# Substitutions in a nanobody against a PIN domain-containing protein

The starting design is a nanobody (VHH) of 114 residues, modelled against a largely helical face of a PIN domain-containing protein from the Parcubacteria group. All structures here are computed, and the binding outcomes are predicted from them rather than measured.

Target sequence: MSYLLDSNILIDFLNGHKETYAWVADQRKAGSILKISFVSRIEVLSLSELKDSQIKQIEDFLNTFDMNPFVSLDILGTAAALRRKKLLTLGDATIAATAIVGRMTLVTNDKKMLKVAKELVPVLSV

Starting design: QVQLVESGGGLVQAGGSLRLSCAASGSISPFAIEGWYRQAPGKQRELVAAIGALGRIRYADSVKGRFTLSRDNAKNTVYLQMNSLKPEDTAVYYCNVYQEKDYWGQGTQVTVSS

The predicted pose of the binder on its target:
């Protein structure tokens, strides 16, 4: 199974949400592929409560997920189409487009993302 | 392997304070979830407070404003400062570390008399 994790899943993990931590651990034990978008890397590293001393540790955490550092034209075009519908922010549209083009299950606890994306890709909340 | 040793429990009058300590030994992941649970007789074990990798602390609604979780990374020790104690806080308090599985301390009794 290939899963694309939305930013809020990563943040919940780092904030000590046991259910999210356990889900990630269970998927890794099962051999599932856990991916993130570059948008989520930016969003997590942009958290205002992060101290400079924490950056290396958070980067190491993010590096445990699979991430393509290059964005295909298909992802860009799909994100632009989602943006024209005015239902998602640029970041959320890019994350959803990454799941659509990659044919991945989108994992998110954001109710707006669940509602919008479920029409386009398989979605899962944790 | 992780071993957890609680201390600081006891008997206290309502409105009083106690400070619980949990000393950890062994290999603790920087992403571990650490905290305290409690179990009153005949009830299920419940979360009291937990701290994650970012340092954000979550409290049970019943203890917010009265209990404070803190962590000393240099000593591998987690503290629970319990103020304004109520008889309903009476329970065995367990230190917990979660890193792919739960590690528990032996428990320390807290009894709050009215």
């Amino acid at each position: 199974m290939s899963y694309l994790l939305d930013s809020n899943i990563l943040i919940d993990f780092l904030n000590g949400h046991k259910e999210t931590y356990a889900w990630v651990a269970d998927q890794r034990k099962a051999g599932s592929i856990l991916k993130i978008s570059f948008v989520s890397r930016i969003e997590v590293l942009s958290l205002s409560e992060l101290k400079d001393s924490q950056i290396k540790q958070i980067e190491d955490f993010l590096n445990t997920f699979d991430m393509n550092p290059f964005v295909s034209l298909d992802i860009l075009g799909t994100a632009a189409a989602l943006r024209r519908k005015k239902l998602l922010t640029l970041g959320d549209a890019t994350i959803a487009a990454t799941a659509i083009v990659g044919r991945m299950t989108l994992v998110t606890n954001d109710k707006k993302m669940l509602k919008v994306a479920k029409e386009l890709v398989p979605v899962l909340s944790v | 392997q992780v071993q957890l040793v609680e201390s600081g429990g006891g008997l206290v009058q309502a409105g009083g304070s106690l400070r619980l300590s949990c000393a950890a030994s062994g290999s603790i992941s920087p992403f571990a979830i650490e905290g305290w649970y409690r179990q009153a007789p005949g009830k299920q074990r419940e979360l009291v407070a937990a701290i994650g990798a970012l340092g954000r602390i979550r409290y049970a609604d019943s203890v917010k404003g009265r209990f404070t979780l803190s962590r000393d990374n240099a000593k591998n020790t987690v503290y629970l400062q319990m103020n304004s104690l109520k008889p309903e806080d009476t329970a065995v308090y367990y230190c917990n570390v979660y890193q792919e599985k739960d590690y528990w301390g032996q428990g320390t009794q807290v009894t709050v008399s009215s």

Numbering is sequential along each chain and follows no antibody scheme. In the binder's CDR1, P30 rests on target Q57, F31 lies against target L14, Q57 and F61, and I33 covers target G16, K18 and Y21.

In CDR2, A53 and L54 form main-chain hydrogen bonds with the backbone of target L14. L54 also nestles against target L14 and I58, and its backbone bonds to target Q54. Binder R56 leans on target N15, while R58 bonds to the backbone of target G16 and touches H17. In CDR3, Y98 lies over target K18, Y21 and A22, and D102 forms a salt bridge with that same lysine.

Each step is made on, and compared with, the baseline, meaning the best design so far.

## Step 1: G52→T

The predicted outcome of G52→T for engagement of the target is a large loss. This CDR2 glycine only grazes target L14, N15 and G16, and the threonine variant has no reliable modelled position. A branched side chain probably lacks room here and may push the neighbouring binder backbone away from target L14. G52 stays.

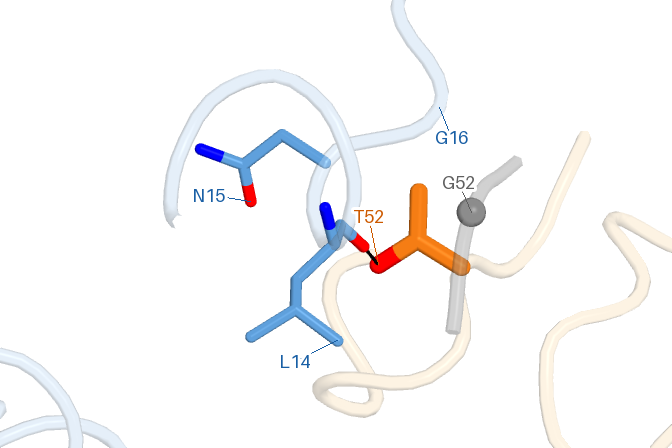
G52→T beside target L14, N15 and G16, with the old side chain gray, the new one orange and target residues blue. Throughout, dashed lines are the polar contacts of just the one model drawn; the description keeps to bonds found in a majority of the models.

## Step 2: F31→Y and L54→N

Predicted binding after F31→Y and L54→N is much weaker, and the baseline stands. Both original side chains lie against target L14 within a nonpolar patch. One substitution adds a hydroxyl to a ring, and the other replaces a hydrocarbon with a polar amide. The variant cannot be placed with confidence, and this step alone cannot separate their effects.

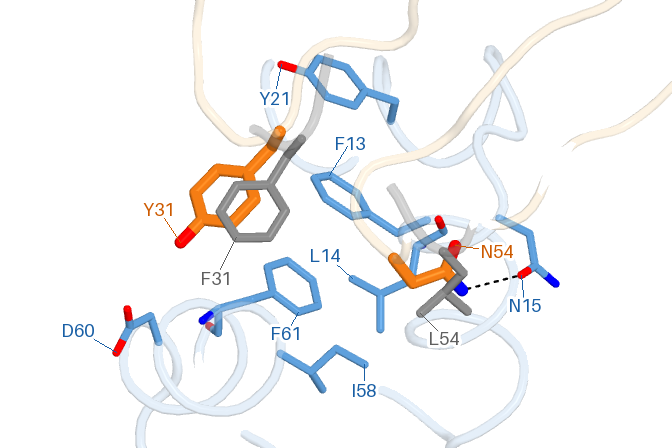
L54→N and F31→Y near target L14, N15, I58 and F61.

## Step 3: R58→Y and Y98→I

If the binder acquires R58→Y and Y98→I, the complex is expected to be far less stable. No dependable arrangement emerges. Tyrosine may be unable to reproduce the arginine's hydrogen bond to target G16, and isoleucine lacks the broad ring that covers target K18, Y21 and A22. Either could be responsible, and neither is kept.

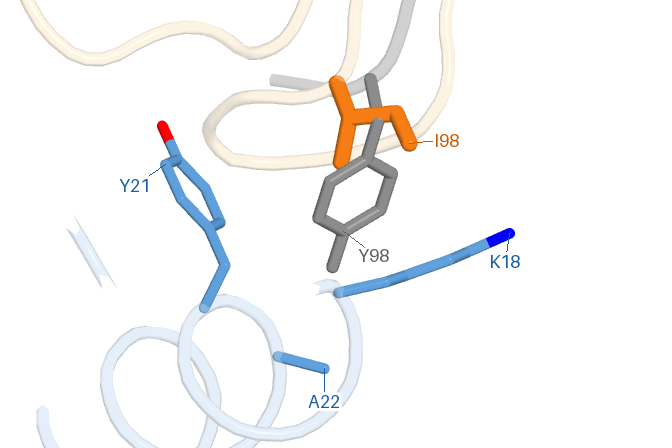
Y98→I beside target K18, Y21 and A22.

## Step 4: A53→N and D102→R

A53→N with D102→R brings a large loss in predicted engagement, so both are dropped. In the baseline, A53 bonds to the backbone of target L14 and D102 pairs with target K18. The variant's contacts are uncertain. Turning a salt bridge into a meeting of positive charges is a plausible cause, though the asparagine may also contribute.

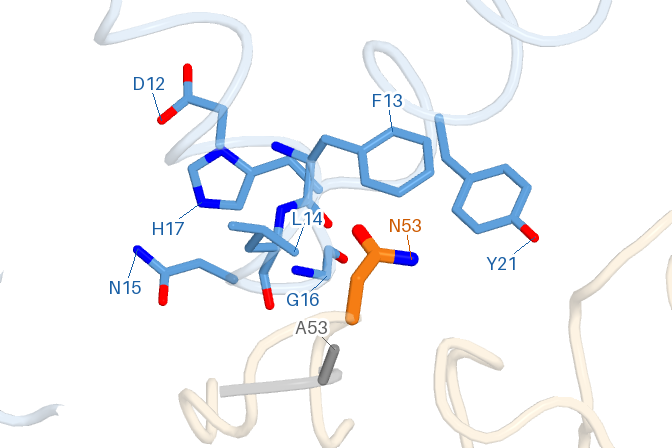
A53→N laid onto the baseline's pose, near target F13, L14, N15 and G16.

## Step 5: L54→N

Modelled binding after L54→N alone is much weaker. Leucine fits against target L14 and I58, whereas the asparagine variant finds no convincing fit. The side chains are similar in size, which points to polarity: an amide gives up water here with little to bond to in return. This substitution could by itself account for the loss in step 2. L54 stays.

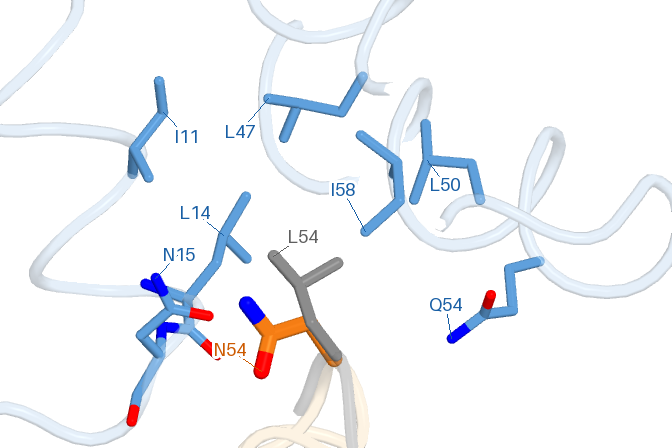
L54→N laid onto the baseline's pose, among target I11, L14, L47, L50 and I58.

## Step 6: L54→D and R56→Y

With L54→D and R56→Y, the complex is predicted to be far less stable, and the baseline is unchanged. Aspartate brings a charge to the leucine's nonpolar site, while tyrosine replaces the arginine resting on target N15. Burying a carboxylate is likely to be costly, in line with step 5, but the variant has no trustworthy structure and the tyrosine's share is unknown.

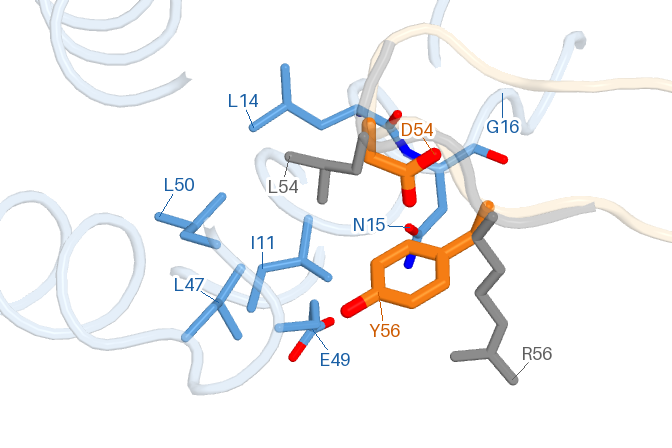
L54→D and R56→Y laid onto the baseline's pose, near target L14, N15, L47 and E49.

## Step 7: R56→N and Y98→W

The computed outcome of R56→N and Y98→W is a large loss of engagement. The model gives no settled placement from which to read new contacts. Asparagine may be too short to lie along target N15 as arginine does, and tryptophan may be too bulky for the tyrosine's place over target K18, Y21 and A22. Both are discarded.

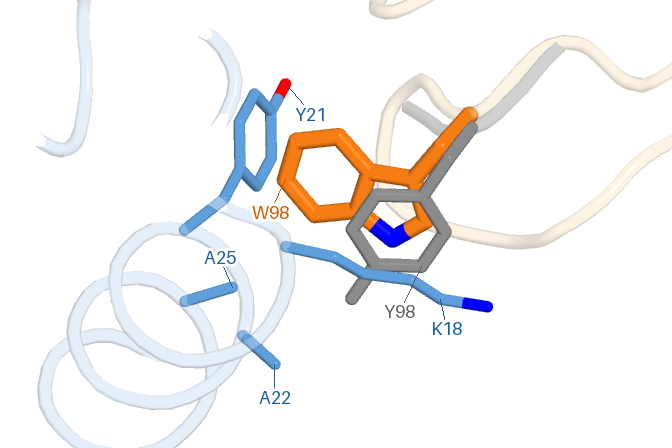
Y98→W laid onto the baseline's pose, beside target K18, Y21, A22 and A25.

## Step 8: P30→T

Predicted binding after P30→T is weaker, so P30 stays. Threonine rests on target Q57 just as proline does, while elsewhere binder R58 loses touch with target H17. The local contacts do not explain the result. Proline's restricted backbone may help hold CDR1 in shape.

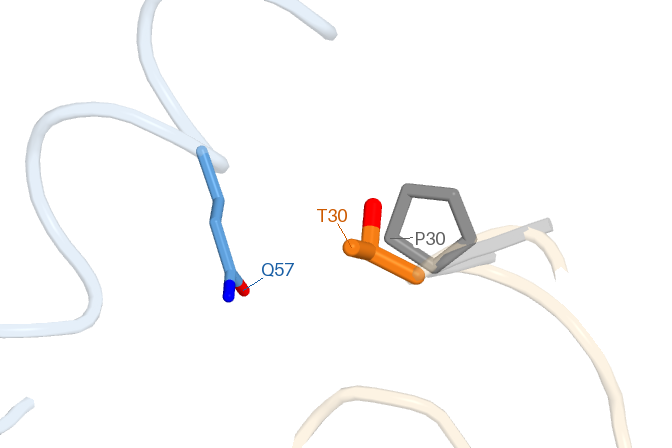
P30→T beside target Q57.

## Step 9: I33→M and L54→W

If the binder takes on I33→M and L54→W, the complex is expected to be much less stable. I33 normally covers target G16, K18 and Y21, and L54 meets target L14 and I58, but where their replacements sit is unresolved. Both are still hydrophobic, which suggests that size or shape matters at one or both sites. Neither is carried forward.

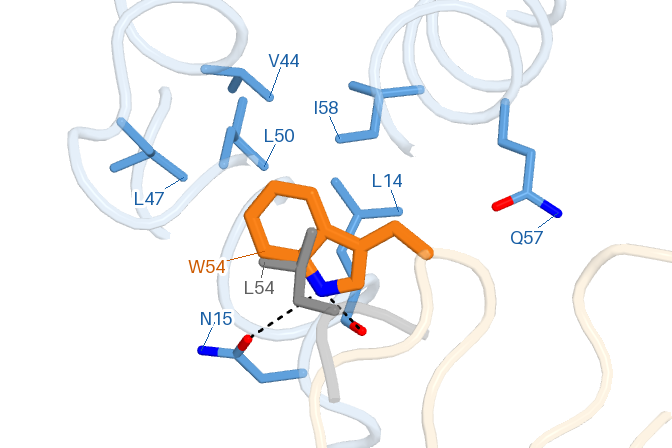
L54→W among target L14, L47, L50, Q57 and I58.

## Step 10: F31→Y and R58→K

The predicted outcome of F31→Y and R58→K is an improvement in engagement, and the variant becomes the baseline. Y31 keeps the ring against target Q57 and F61 and adds hydrogen bonds to their backbone, although the packing with target L14 drops away. K58 makes no lasting contact, giving up the arginine's hold on target G16 and H17.

The new hydroxyl is a plausible source of the gain, but neither substitution is tested alone. The result does show that Y31 can be accommodated and that the contacts of R58 are dispensable in this setting.

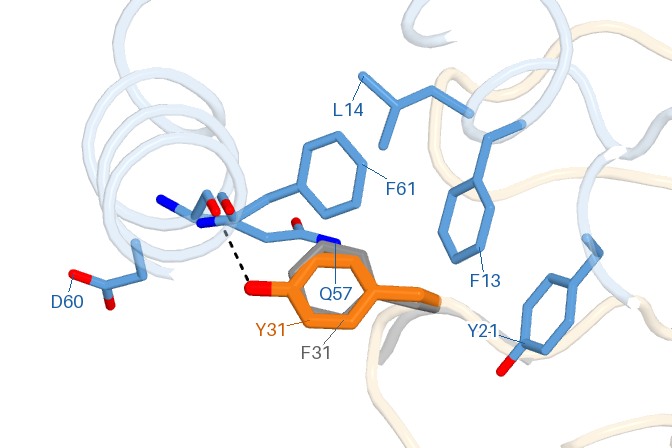
F31→Y among target L14, Y21, Q57 and F61.

## Step 11: A53→Y

Computed binding after A53→Y is stronger, and Y53 joins the baseline. Alanine reaches only target L14. Tyrosine preserves that packing and the backbone hydrogen bond, extends across target Q54, Q57 and I58, and hydrogen bonds to Q57.

Some hydrogen bonds are lost elsewhere: binder P30 to target Q57, binder Y31 to target F61, and binder L54 to target Q54. The wider coverage of the target helix appears to outweigh them.

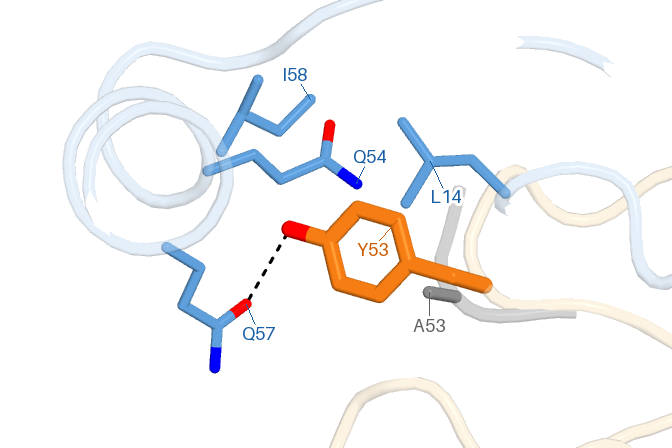
A53→Y beside target L14, Q54, Q57 and I58.

## Step 12: Y31→K

With Y31→K, the complex is predicted to be far less stable. The baseline tyrosine lies against target F61 and bonds to the backbone of target Q57, while the lysine variant has no well-defined position. Lysine can donate hydrogen bonds too, but a flexible, charged chain is probably a poor replacement for a ring on this partly aromatic surface. Y31 stays.

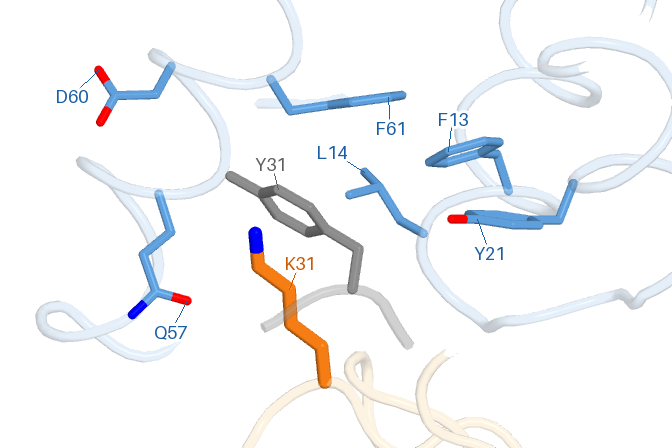
Y31→K among target F13, Y21, Q57, D60 and F61.

## Step 13: E34→R and R56→K

E34→R with R56→K improves predicted engagement, and both enter the baseline. Binder position 34, in CDR1, makes no sustained target contact as either residue, and K56 rests on target N15 as the arginine does. The backbone of binder Y31 gains a hydrogen bond to target Y21.

Contacts at the substituted sites do not explain the gain. A shift in how CDR1 sits, or the more positive charge of the binder, may contribute.

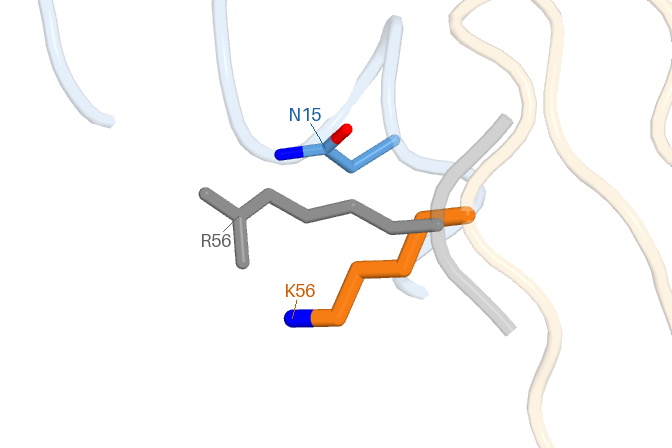
R56→K beside target N15.

## Step 14: Y31→L and D102→E

Modelled binding after Y31→L and D102→E is weaker, and neither is kept. Leucine touches target F13, Q57 and F61 and retains the main-chain bond to target Y21, but it cannot make the tyrosine's side-chain hydrogen bonds. E102 preserves the salt bridge with target K18.

Elsewhere, binder P30 settles onto target Q57, binder I33 loses contact with target K18, and binder Y53 loses its packing with target L14 and its bond to Q57. The missing hydroxyl could explain the decline, though the longer acid may also shift the interface.

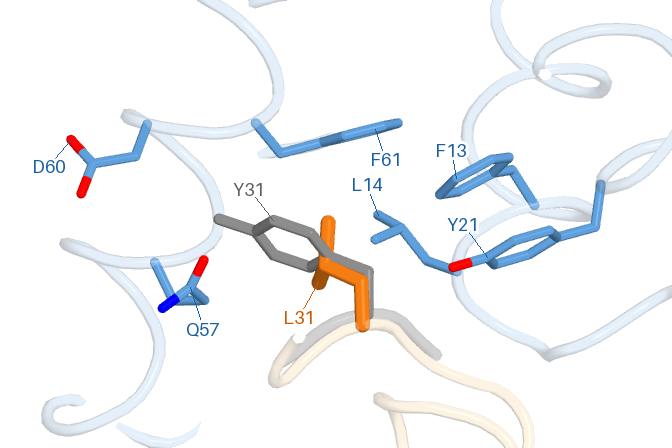
Y31→L among target F13, Y21, Q57 and F61.

## Step 15: Y53→E

If the binder acquires Y53→E, the complex is expected to be far less stable. Glutamate still touches target L14 and I58, keeps the hydrogen bonds to L14 and Q57, and adds a main-chain bond to target Q54. However, the packing against target Q54 and Q57 disappears, as does the bond from binder Y31 to target Y21. Hydrogen bonds apparently cannot make up for losing the ring and placing a charge beside nonpolar residues. Y53 stays.

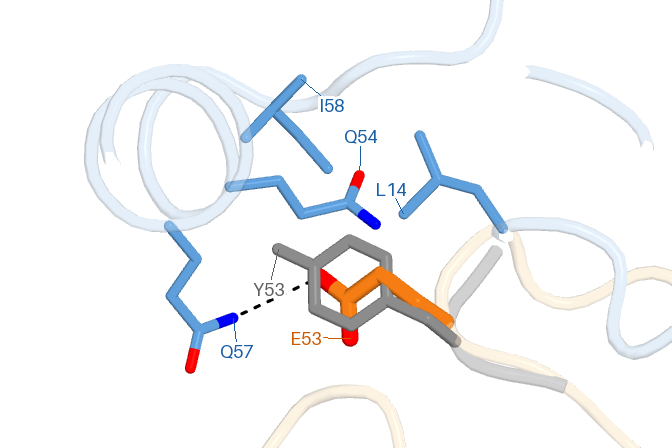
Y53→E beside target L14, Q54, Q57 and I58.

## Step 16: P30→L and Y53→H

The predicted outcome of P30→L and Y53→H is a loss of engagement, so the baseline stands. L30 lies against target Q57, which proline only brushes in the baseline, while binder Y31 loses its packing there. H53 keeps the contacts with target L14 and Q57 but no longer covers target Q54 and I58. The smaller ring may span too little of the helix, and removing the proline may carry its own cost, as in step 8.

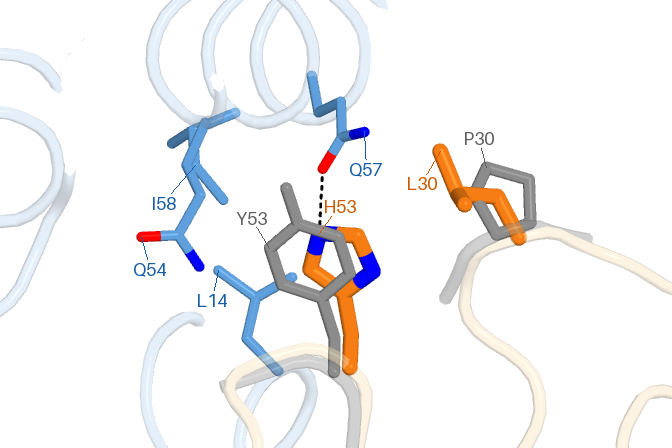
Y53→H and P30→L near target L14, Q54, Q57 and I58.

## The design with F31→Y, E34→R, A53→Y, R56→K and R58→K

The best design overall is the baseline from step 13. It is predicted to bind far better than the starting design, and its interface is modelled with confidence.

Final design: QVQLVESGGGLVQAGGSLRLSCAASGSISPYAIRGWYRQAPGKQRELVAAIGYLGKIKYADSVKGRFTLSRDNAKNTVYLQMNSLKPEDTAVYYCNVYQEKDYWGQGTQVTVSS

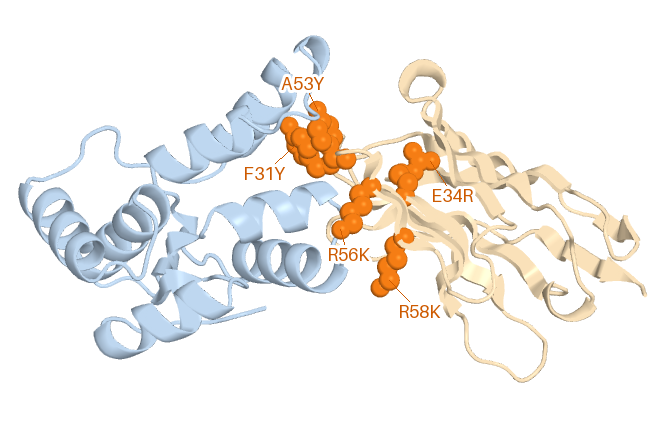
The whole final complex, with the target pale blue, the binder pale orange and the side chains that differ from the start as orange spheres.

## What this target wants from a binder

The predictions favor tyrosines at binder positions 31 and 53, where each combines ring packing with hydrogen bonding along the target helix from Q54 to F61. They also favor a CDR2 whose backbone bonds to target L14, with glycine at 52 and leucine at 54.

Around target K18 and Y21, the preferred design keeps nonpolar I33, aromatic Y98 and acidic D102. Its framework Y37 also hydrogen bonds to target K18, and the backbone of its E100 to target K29. Proline is preferred at binder position 30. Binder R34, K56 and K58 belong to favorable pairs of substitutions, but their individual value is unknown, and only K56 steadily touches the target.

The predictions argue against threonine at binder positions 30 and 52, a polar replacement such as asparagine at 54, and trading the tyrosines for charged residues such as K31 or E53. Reversing the charge at 102 and reshaping 33 or 98 also look unfavorable, though that evidence comes only from paired substitutions.